# Nanobody variants against Myxococcia acylphosphatase

The target is an acylphosphatase from Myxococcia.

Target sequence: MRRIHAIVSGRVQGVSYRASTASEARRLGVTGWVRNLPDGRVELEAEGPDDQIAALVTWCHAGPPSAQVSGVAIEEREVTGKDTAFSVTR

Starting nanobody, numbered sequentially: QVKLQESGGGLVQPGGSLRLSCASSVPVSSIQFMGWYRQAPGKQRELVAGIRKDGSTNYADSVKGRFTISRDDAKNTVFLQMNSLTTEDTAVYYCNAFYVTPSSIRTYWGQGTQVTVSS

Computed backbone of the complex, before any changes:
């Protein structure tokens, strides 16, 4: 089990990035959350098995078809076990 | 920890071709995702092409059919073949890697290589 915090930069708001991220995370069985930041970036935390976390973050580099990702910045966090689903927040 | 070294940039005429290389300090077959990004002056950086650990690829619409990303496990290198270049392809090109180990989950960037398309 791993937990990551990610900041996704680029043209990533207004392109269904949050909804698509949540859909991909649920398909992979990953818990956590995704939200838009005021500065135009997308922030997420994701917790799950190593392979599923790696798959989700790999997906984040491309995103949905309308997105133009300029980078994905990642930090590892401690596993909390507190997320029961993957939600779009704020 | 992961060092990425780009090469192959330069000056080329419109319609020409270049091949970029990204040499990795770790086996490229073990990297979850490698991508080429580019940044033109005054523009936001964008993903141009990516290759996943399983070999599947993706491309920006602006380069589909002209650019090809590939991986050579023996040379420990990822390539970007760029054909039919236009002045709109002028940018600094960056190699990027998403690498996962038991002790680390991180992205890494190369220093960049300049591509200039000009007559």
């Amino acid at each position: 089990m791993r937990r990551i915090h990610a900041i996704v930069s680029g043209r990533v708001q207004g392109v269904s990035y949050r909804a698509s991220t949540a859909s991909e995370a649920r398909r992979l069985g990953v818990t956590g959350w995704v939200r838009n930041l005021p500065d135009g970036r997308v922030e997420l935390e994701a917790e799950g098995p190593d392979d599923q976390i790696a798959a989700l973050v790999t997906w984040c580099h491309a995103g949905p078809p309308s997105a133009q990702v300029s980078g994905v910045a990642i930090e590892e966090r401690e596993v909390t076990g507190k997320d029961t689903a993957f939600s779009v927040t704020r | 920890q992961v060092k990425l070294q780009e090469s192959g940039g330069g000056l080329v005429q419109p319609g020409g071709s270049l091949r970029l290389s990204c040499a990795s300090s770790v086996p490229v077959s073990s990297i979850q995702f490698m991508g080429w990004y580019r940044q033109a002056p005054g523009k936001q950086r964008e993903l141009v092409a990516g290759i996943r650990k399983d070999g599947s690829t993706n491309y920006a619409d602006s380069v589909k059919g002209r650019f090809t990303i590939s991986r050579d496990d023996a040379k420990n290198t990822v390539f970007l073949q760029m054909n039919s270049l236009t002045t709109e392809d002028t940018a600094v090109y960056y190699c990027n890697a998403f690498y996962v180990t038991p002790s680390s989950i991180r992205t890494y960037w190369g220093q960049g290589t300049q591509v200039t398309v000009s007559s």

All structures and outcomes here are computed predictions, not experimental measurements.

## Tyrosine in place of Thr107

The binder's Thr107, in CDR3, hydrogen-bonds to the backbone of target Val72. With tyrosine here, computed binding goes down sharply. No reliable complex emerges, possibly because the ring is too bulky to sit beside this target strand.

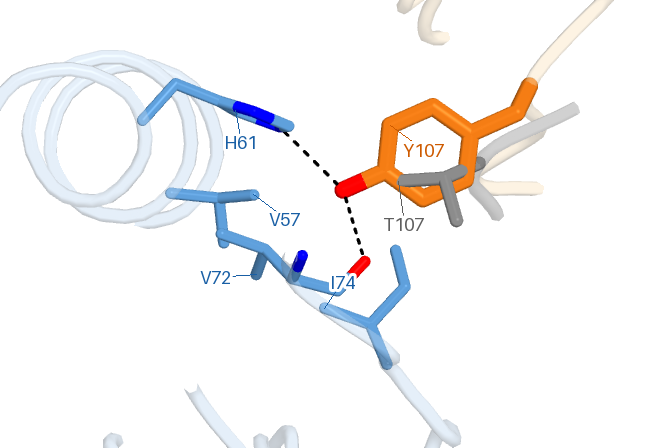
Tyrosine in place of Thr107 near Val57, His61, Val72 and Ile74, with the old side chain gray, the new one orange and target residues blue. Throughout, dashed lines are the polar contacts of just the one model drawn; the discussion ignores those that don't recur across predictions.

## Leucine in place of Phe98

Phe98 in CDR3 rests against the target's helical Ala54, Val57 and His61 and strand residue Ile74. The leucine variant is a much poorer predicted binder. Its placement is uncertain, suggesting that this largely nonpolar patch needs a broad, flat ring as well as hydrophobicity.

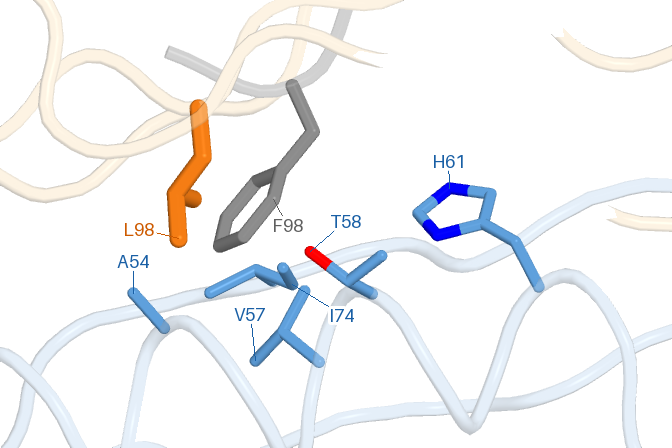
Leucine in place of Phe98, with target Ala54, Val57, Thr58, His61 and Ile74.

## Alanine in place of Ser103

Ser103 in CDR3 only grazes target Arg2 and Glu76. Alanine leaves computed binding essentially unchanged, and the parent sequence stays. The new residue still brushes Arg2, which binder Ile105 now also contacts, so the hydroxyl seems dispensable.

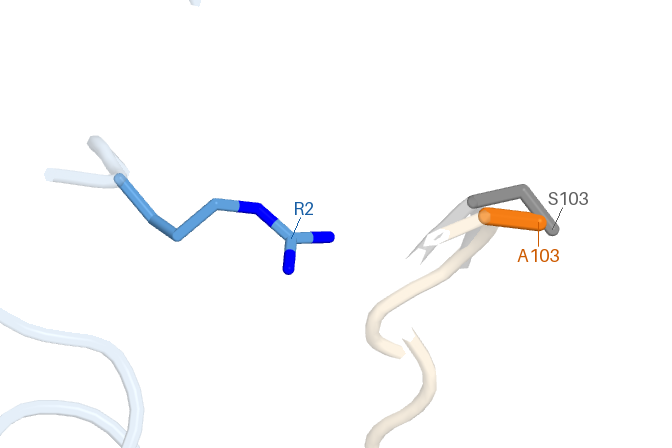
Alanine in place of Ser103, with target Arg2.

## Valine in place of Asn58, aspartate in place of Pro102, glutamate in place of Ile105

Asn58 in CDR2 lightly touches target Ala62. In CDR3, Pro102 makes a backbone hydrogen bond to target Arg2, and Ile105 lies against target Ile4, Ile74 and Glu76. This variant is expected to be a far weaker binder. It has no dependable docked arrangement, and the three substitutions cannot be separated here.

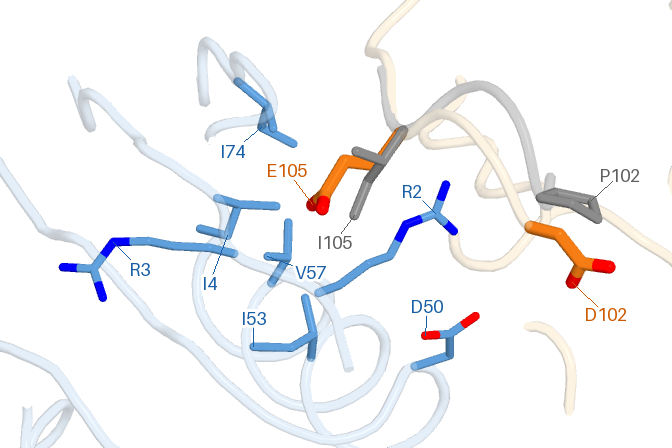
Glutamate in place of Ile105 and aspartate in place of Pro102, overlaid on the parent's pose near target Arg2, Ile4 and Ile74.

## Glutamate in place of Ile105

This substitution alone changes the side chain covering target Ile4, Ile74 and Glu76. Computed binding drops steeply. The complex is again uncertain, so glutamate could by itself account for the previous result. A carboxylate probably suits neither the nonpolar isoleucines nor the like charge of Glu76.

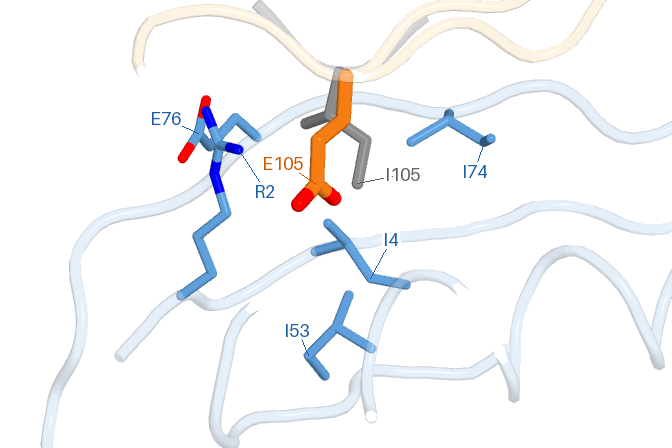
Glutamate in place of Ile105, overlaid on the parent's pose near target Ile4, Ile74 and Glu76.

## Tryptophan in place of Thr101

Thr101 in CDR3 hydrogen-bonds through its backbone to target Arg2. Tryptophan makes a much poorer predicted binder. No convincing pose is found; the large ring may disturb the loop's shape.

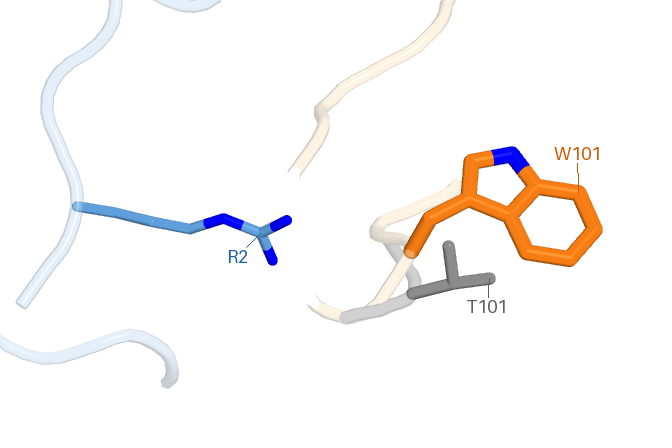
Tryptophan in place of Thr101, overlaid on the parent's pose near target Arg2.

## Glutamine in place of Phe98, glutamate in place of Pro102, serine in place of Ile105

Binder Phe98 and Ile105 cover the nonpolar surface around target Ile74, while Pro102's backbone bonds to target Arg2. Computed binding falls a long way. The nanobody has no well-defined position, plausibly because polar groups replace hydrophobic packing, though no single substitution can be blamed.

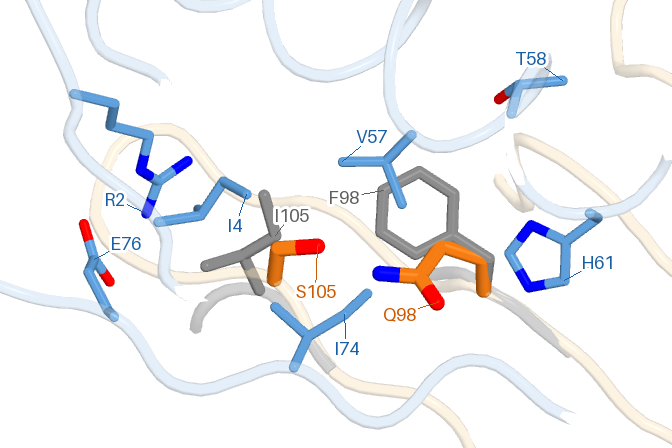
Glutamine in place of Phe98 and serine in place of Ile105, overlaid on the parent's pose near target Ile4, Val57, His61 and Ile74.

## Glycine in place of Ser56, lysine in place of Arg106, serine in place of Thr107

Neither Ser56 in CDR2 nor Arg106 in CDR3 steadily contacts the target, whereas Thr107 bonds to the target's Val72 backbone. The variant is a better predicted binder and becomes the parent sequence.

Gly56 and Lys106 also lack steady contacts. Ser107 loses the Val72 bond and only skims target His61, Val72 and Ile74, while binder Ile105 gains contact with target Arg2. A smaller residue at 107 might let the loop settle, but the gain belongs to the three substitutions together.

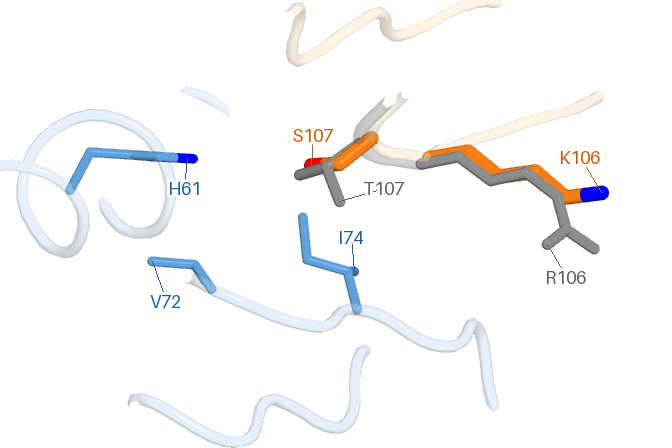
Serine in place of Thr107 and lysine in place of Arg106, with target His61, Val72 and Ile74.

## Tyrosine in place of Phe98

The binder's Phe98 contacts target Ala54, Val57, His61 and Ile74. With a hydroxyl added to its ring, the nanobody is expected to be a much weaker binder. Docking becomes unreliable, perhaps because the patch offers that hydroxyl neither room nor a partner.

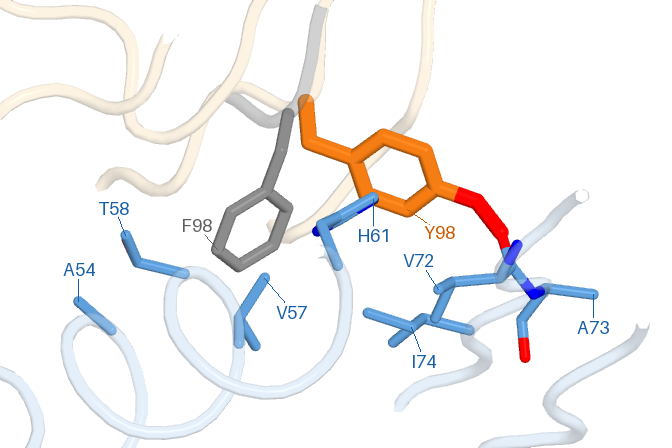
Tyrosine in place of Phe98, with target residues including Ala54, Val57, His61 and Ile74.

## Lysine in place of Arg52

Arg52 in CDR2 leans on Thr58 of the target helix. Computed binding goes up with lysine, which joins the parent sequence. Lys52 keeps the same contact and charge. Its slimmer tip may fit more easily, but the contacts do not explain the gain.

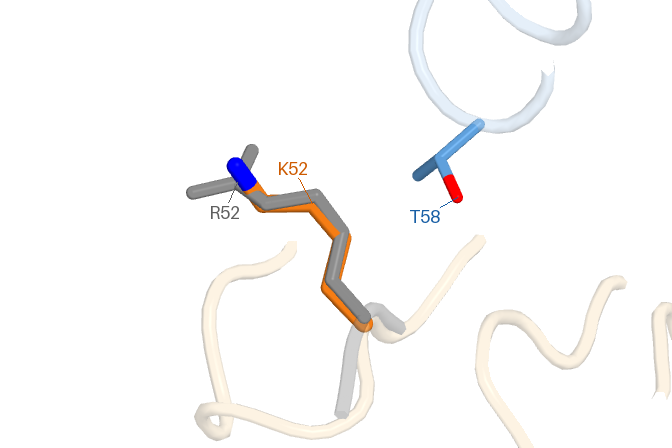
Lysine in place of Arg52, with target Thr58.

## Tryptophan in place of Phe33

Phe33 in CDR1 sits against target Thr58 and His61. The tryptophan variant is expected to be a stronger binder and is carried forward. Trp33 keeps those contacts and reaches target Ala62, so the larger ring probably helps by covering more of the helix.

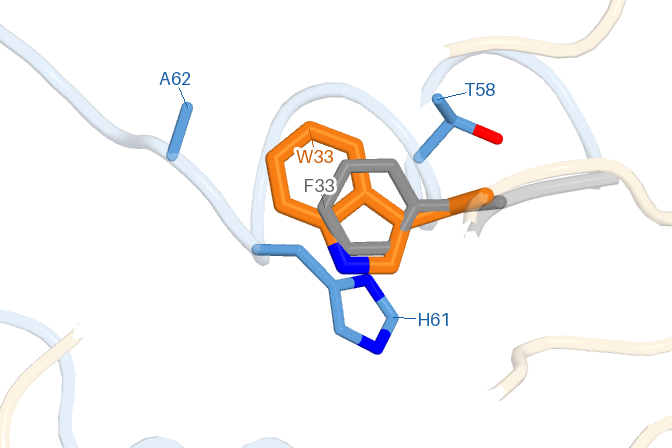
Tryptophan in place of Phe33, with target Thr58, His61 and Ala62.

## Lysine in place of Phe98

In the current parent sequence, Phe98 touches target Thr58 as well as Ala54, Val57, His61 and Ile74. Lysine sends computed binding far down. No trustworthy complex forms, consistent with the cost of burying a charge where a nonpolar ring fits.

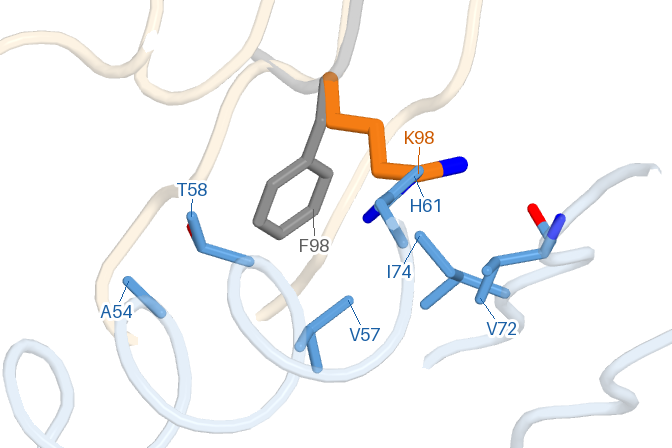
Lysine in place of Phe98, overlaid on the parent's pose near target Ala54, Val57, Thr58, His61 and Ile74.

## Tyrosine in place of Phe98, alongside Trp33 and Lys52

Tyrosine again replaces the ring lying between the target helix and Ile74, now in the updated parent sequence. The result is a far poorer predicted binder. Its pose remains uncertain, so the changes in CDR1 and CDR2 apparently do not make the hydroxyl acceptable.

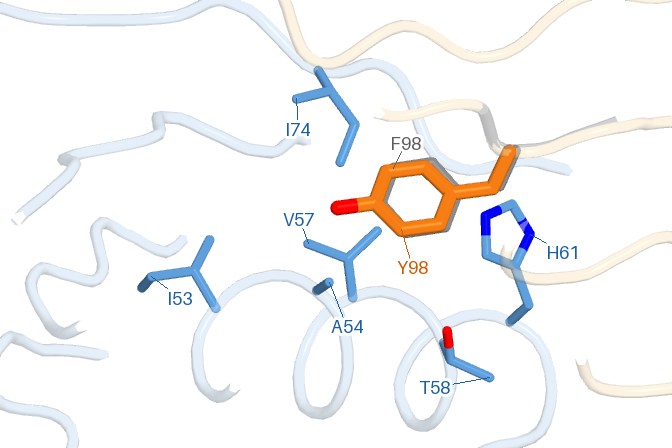
Tyrosine in place of Phe98, with target Ile53, Ala54, Val57, Thr58, His61 and Ile74.

## Leucine in place of Trp33

The binder's Trp33 spans target Thr58, His61 and Ala62. With leucine, computed binding goes down heavily, and no clear binding mode remains. The order of tryptophan, then phenylalanine, then leucine suggests that this helix face rewards aromatic area.

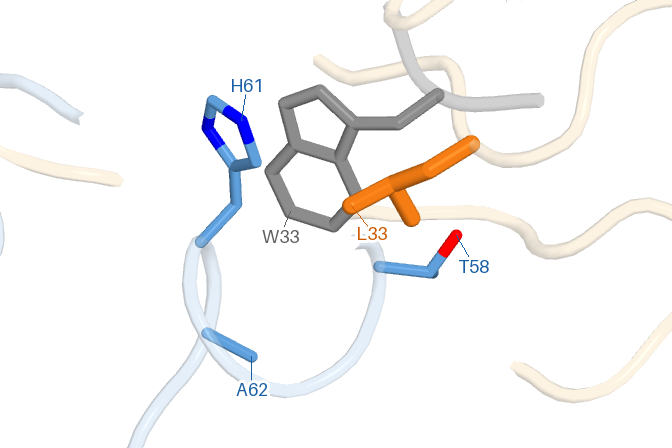
Leucine in place of Trp33, with target Thr58, His61 and Ala62.

## Tyrosine in place of Thr101

The binder's Thr101 engages target Arg2 through its backbone. The tyrosine variant is expected to be a much weaker binder. That hydrogen bond survives, so the contacts leave the loss unexplained. As with tryptophan, a bulky ring may be unsuitable for the loop itself.

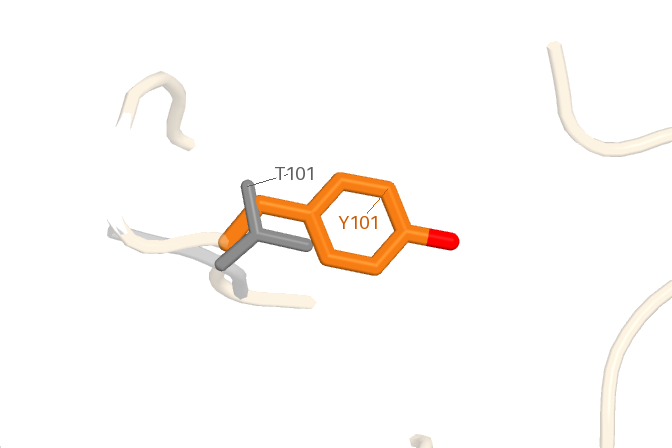
Tyrosine in place of Thr101, with no target residue near enough to be drawn.

## Aspartate in place of Asn58, phenylalanine in place of Ile105, glycine in place of Ser107

Binder Asn58 grazes target Ala62, and Ile105 contacts target Arg2, Ile4, Ile74 and Glu76. In the current parent sequence, Ser107 hydrogen-bonds to target His61. Together the substitutions give a much poorer predicted binder. It cannot be placed reliably; added charge, crowding at 105 or the missing hydroxyl could each contribute.

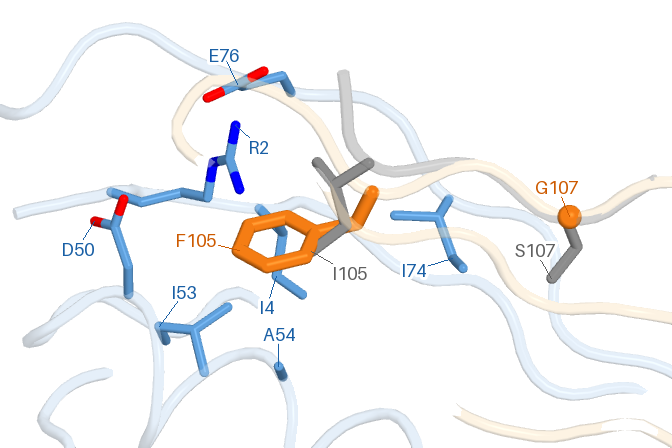
Phenylalanine in place of Ile105 and glycine in place of Ser107, overlaid on the parent's pose near target Arg2, Ile4, Ile74 and Glu76.

## Glutamine in place of Ser107

The binder's Ser107 reaches target His61 with a short polar side chain. Computed binding declines sharply with glutamine. Yet Gln107 keeps the His61 hydrogen bond, adds another to the target's Val72 backbone and rests on Ile74. Binder Trp33, meanwhile, loses target Ala62. The longer side chain may shift the nanobody, so that extra local contacts come with a worse overall fit.

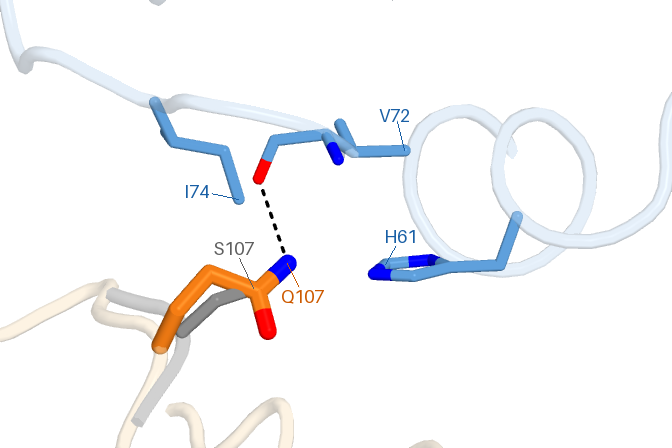
Glutamine in place of Ser107, with target His61, Val72 and Ile74.

## The best design and what this target favors

The best design carries Trp33, Lys52, Gly56, Lys106 and Ser107. It is a far better predicted binder than the starting nanobody, with a confidently modelled interface.

Final sequence: QVKLQESGGGLVQPGGSLRLSCASSVPVSSIQWMGWYRQAPGKQRELVAGIKKDGGTNYADSVKGRFTISRDDAKNTVFLQMNSLTTEDTAVYYCNAFYVTPSSIKSYWGQGTQVTVSS

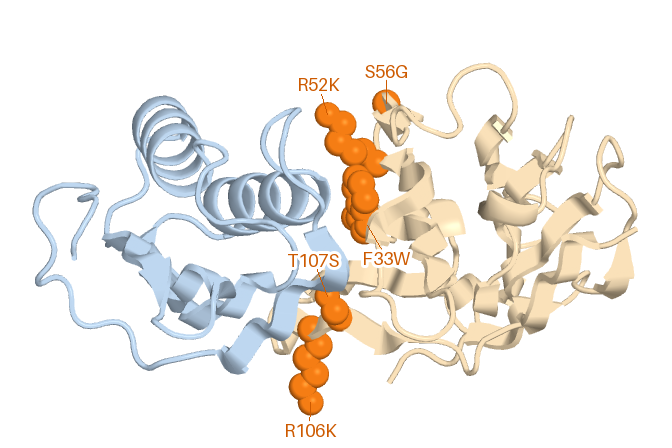
The final complex, with the target pale blue, the binder pale orange and side chains that differ from the start as orange spheres.

The predictions favor nonpolar coverage of the target's helix and neighboring strands. On the binder, that means tryptophan at 33 over target Thr58, His61 and Ala62, phenylalanine at 98 between the helix and Ile74, and isoleucine at 105 against Ile4 and Ile74. Around these, they favor lysine over arginine at 52 and a small hydroxyl-bearing residue at 107. Position 103 accepts serine or alanine.

The backbones of binder Thr101 and Pro102 hold target Arg2. In the framework, Tyr37 and Arg45 meet target Ser70, Gln44 meets Gly10, and Leu47 touches Ala62 and pairs its backbone with Val69. These framework positions are never varied, so their preferences are unknown.

The predictions argue against leucine at 33 or 98, a hydroxyl or charge at 98, negative charge at 105, large aromatics at 101, and long or bulky side chains at 107, even when they add hydrogen bonds.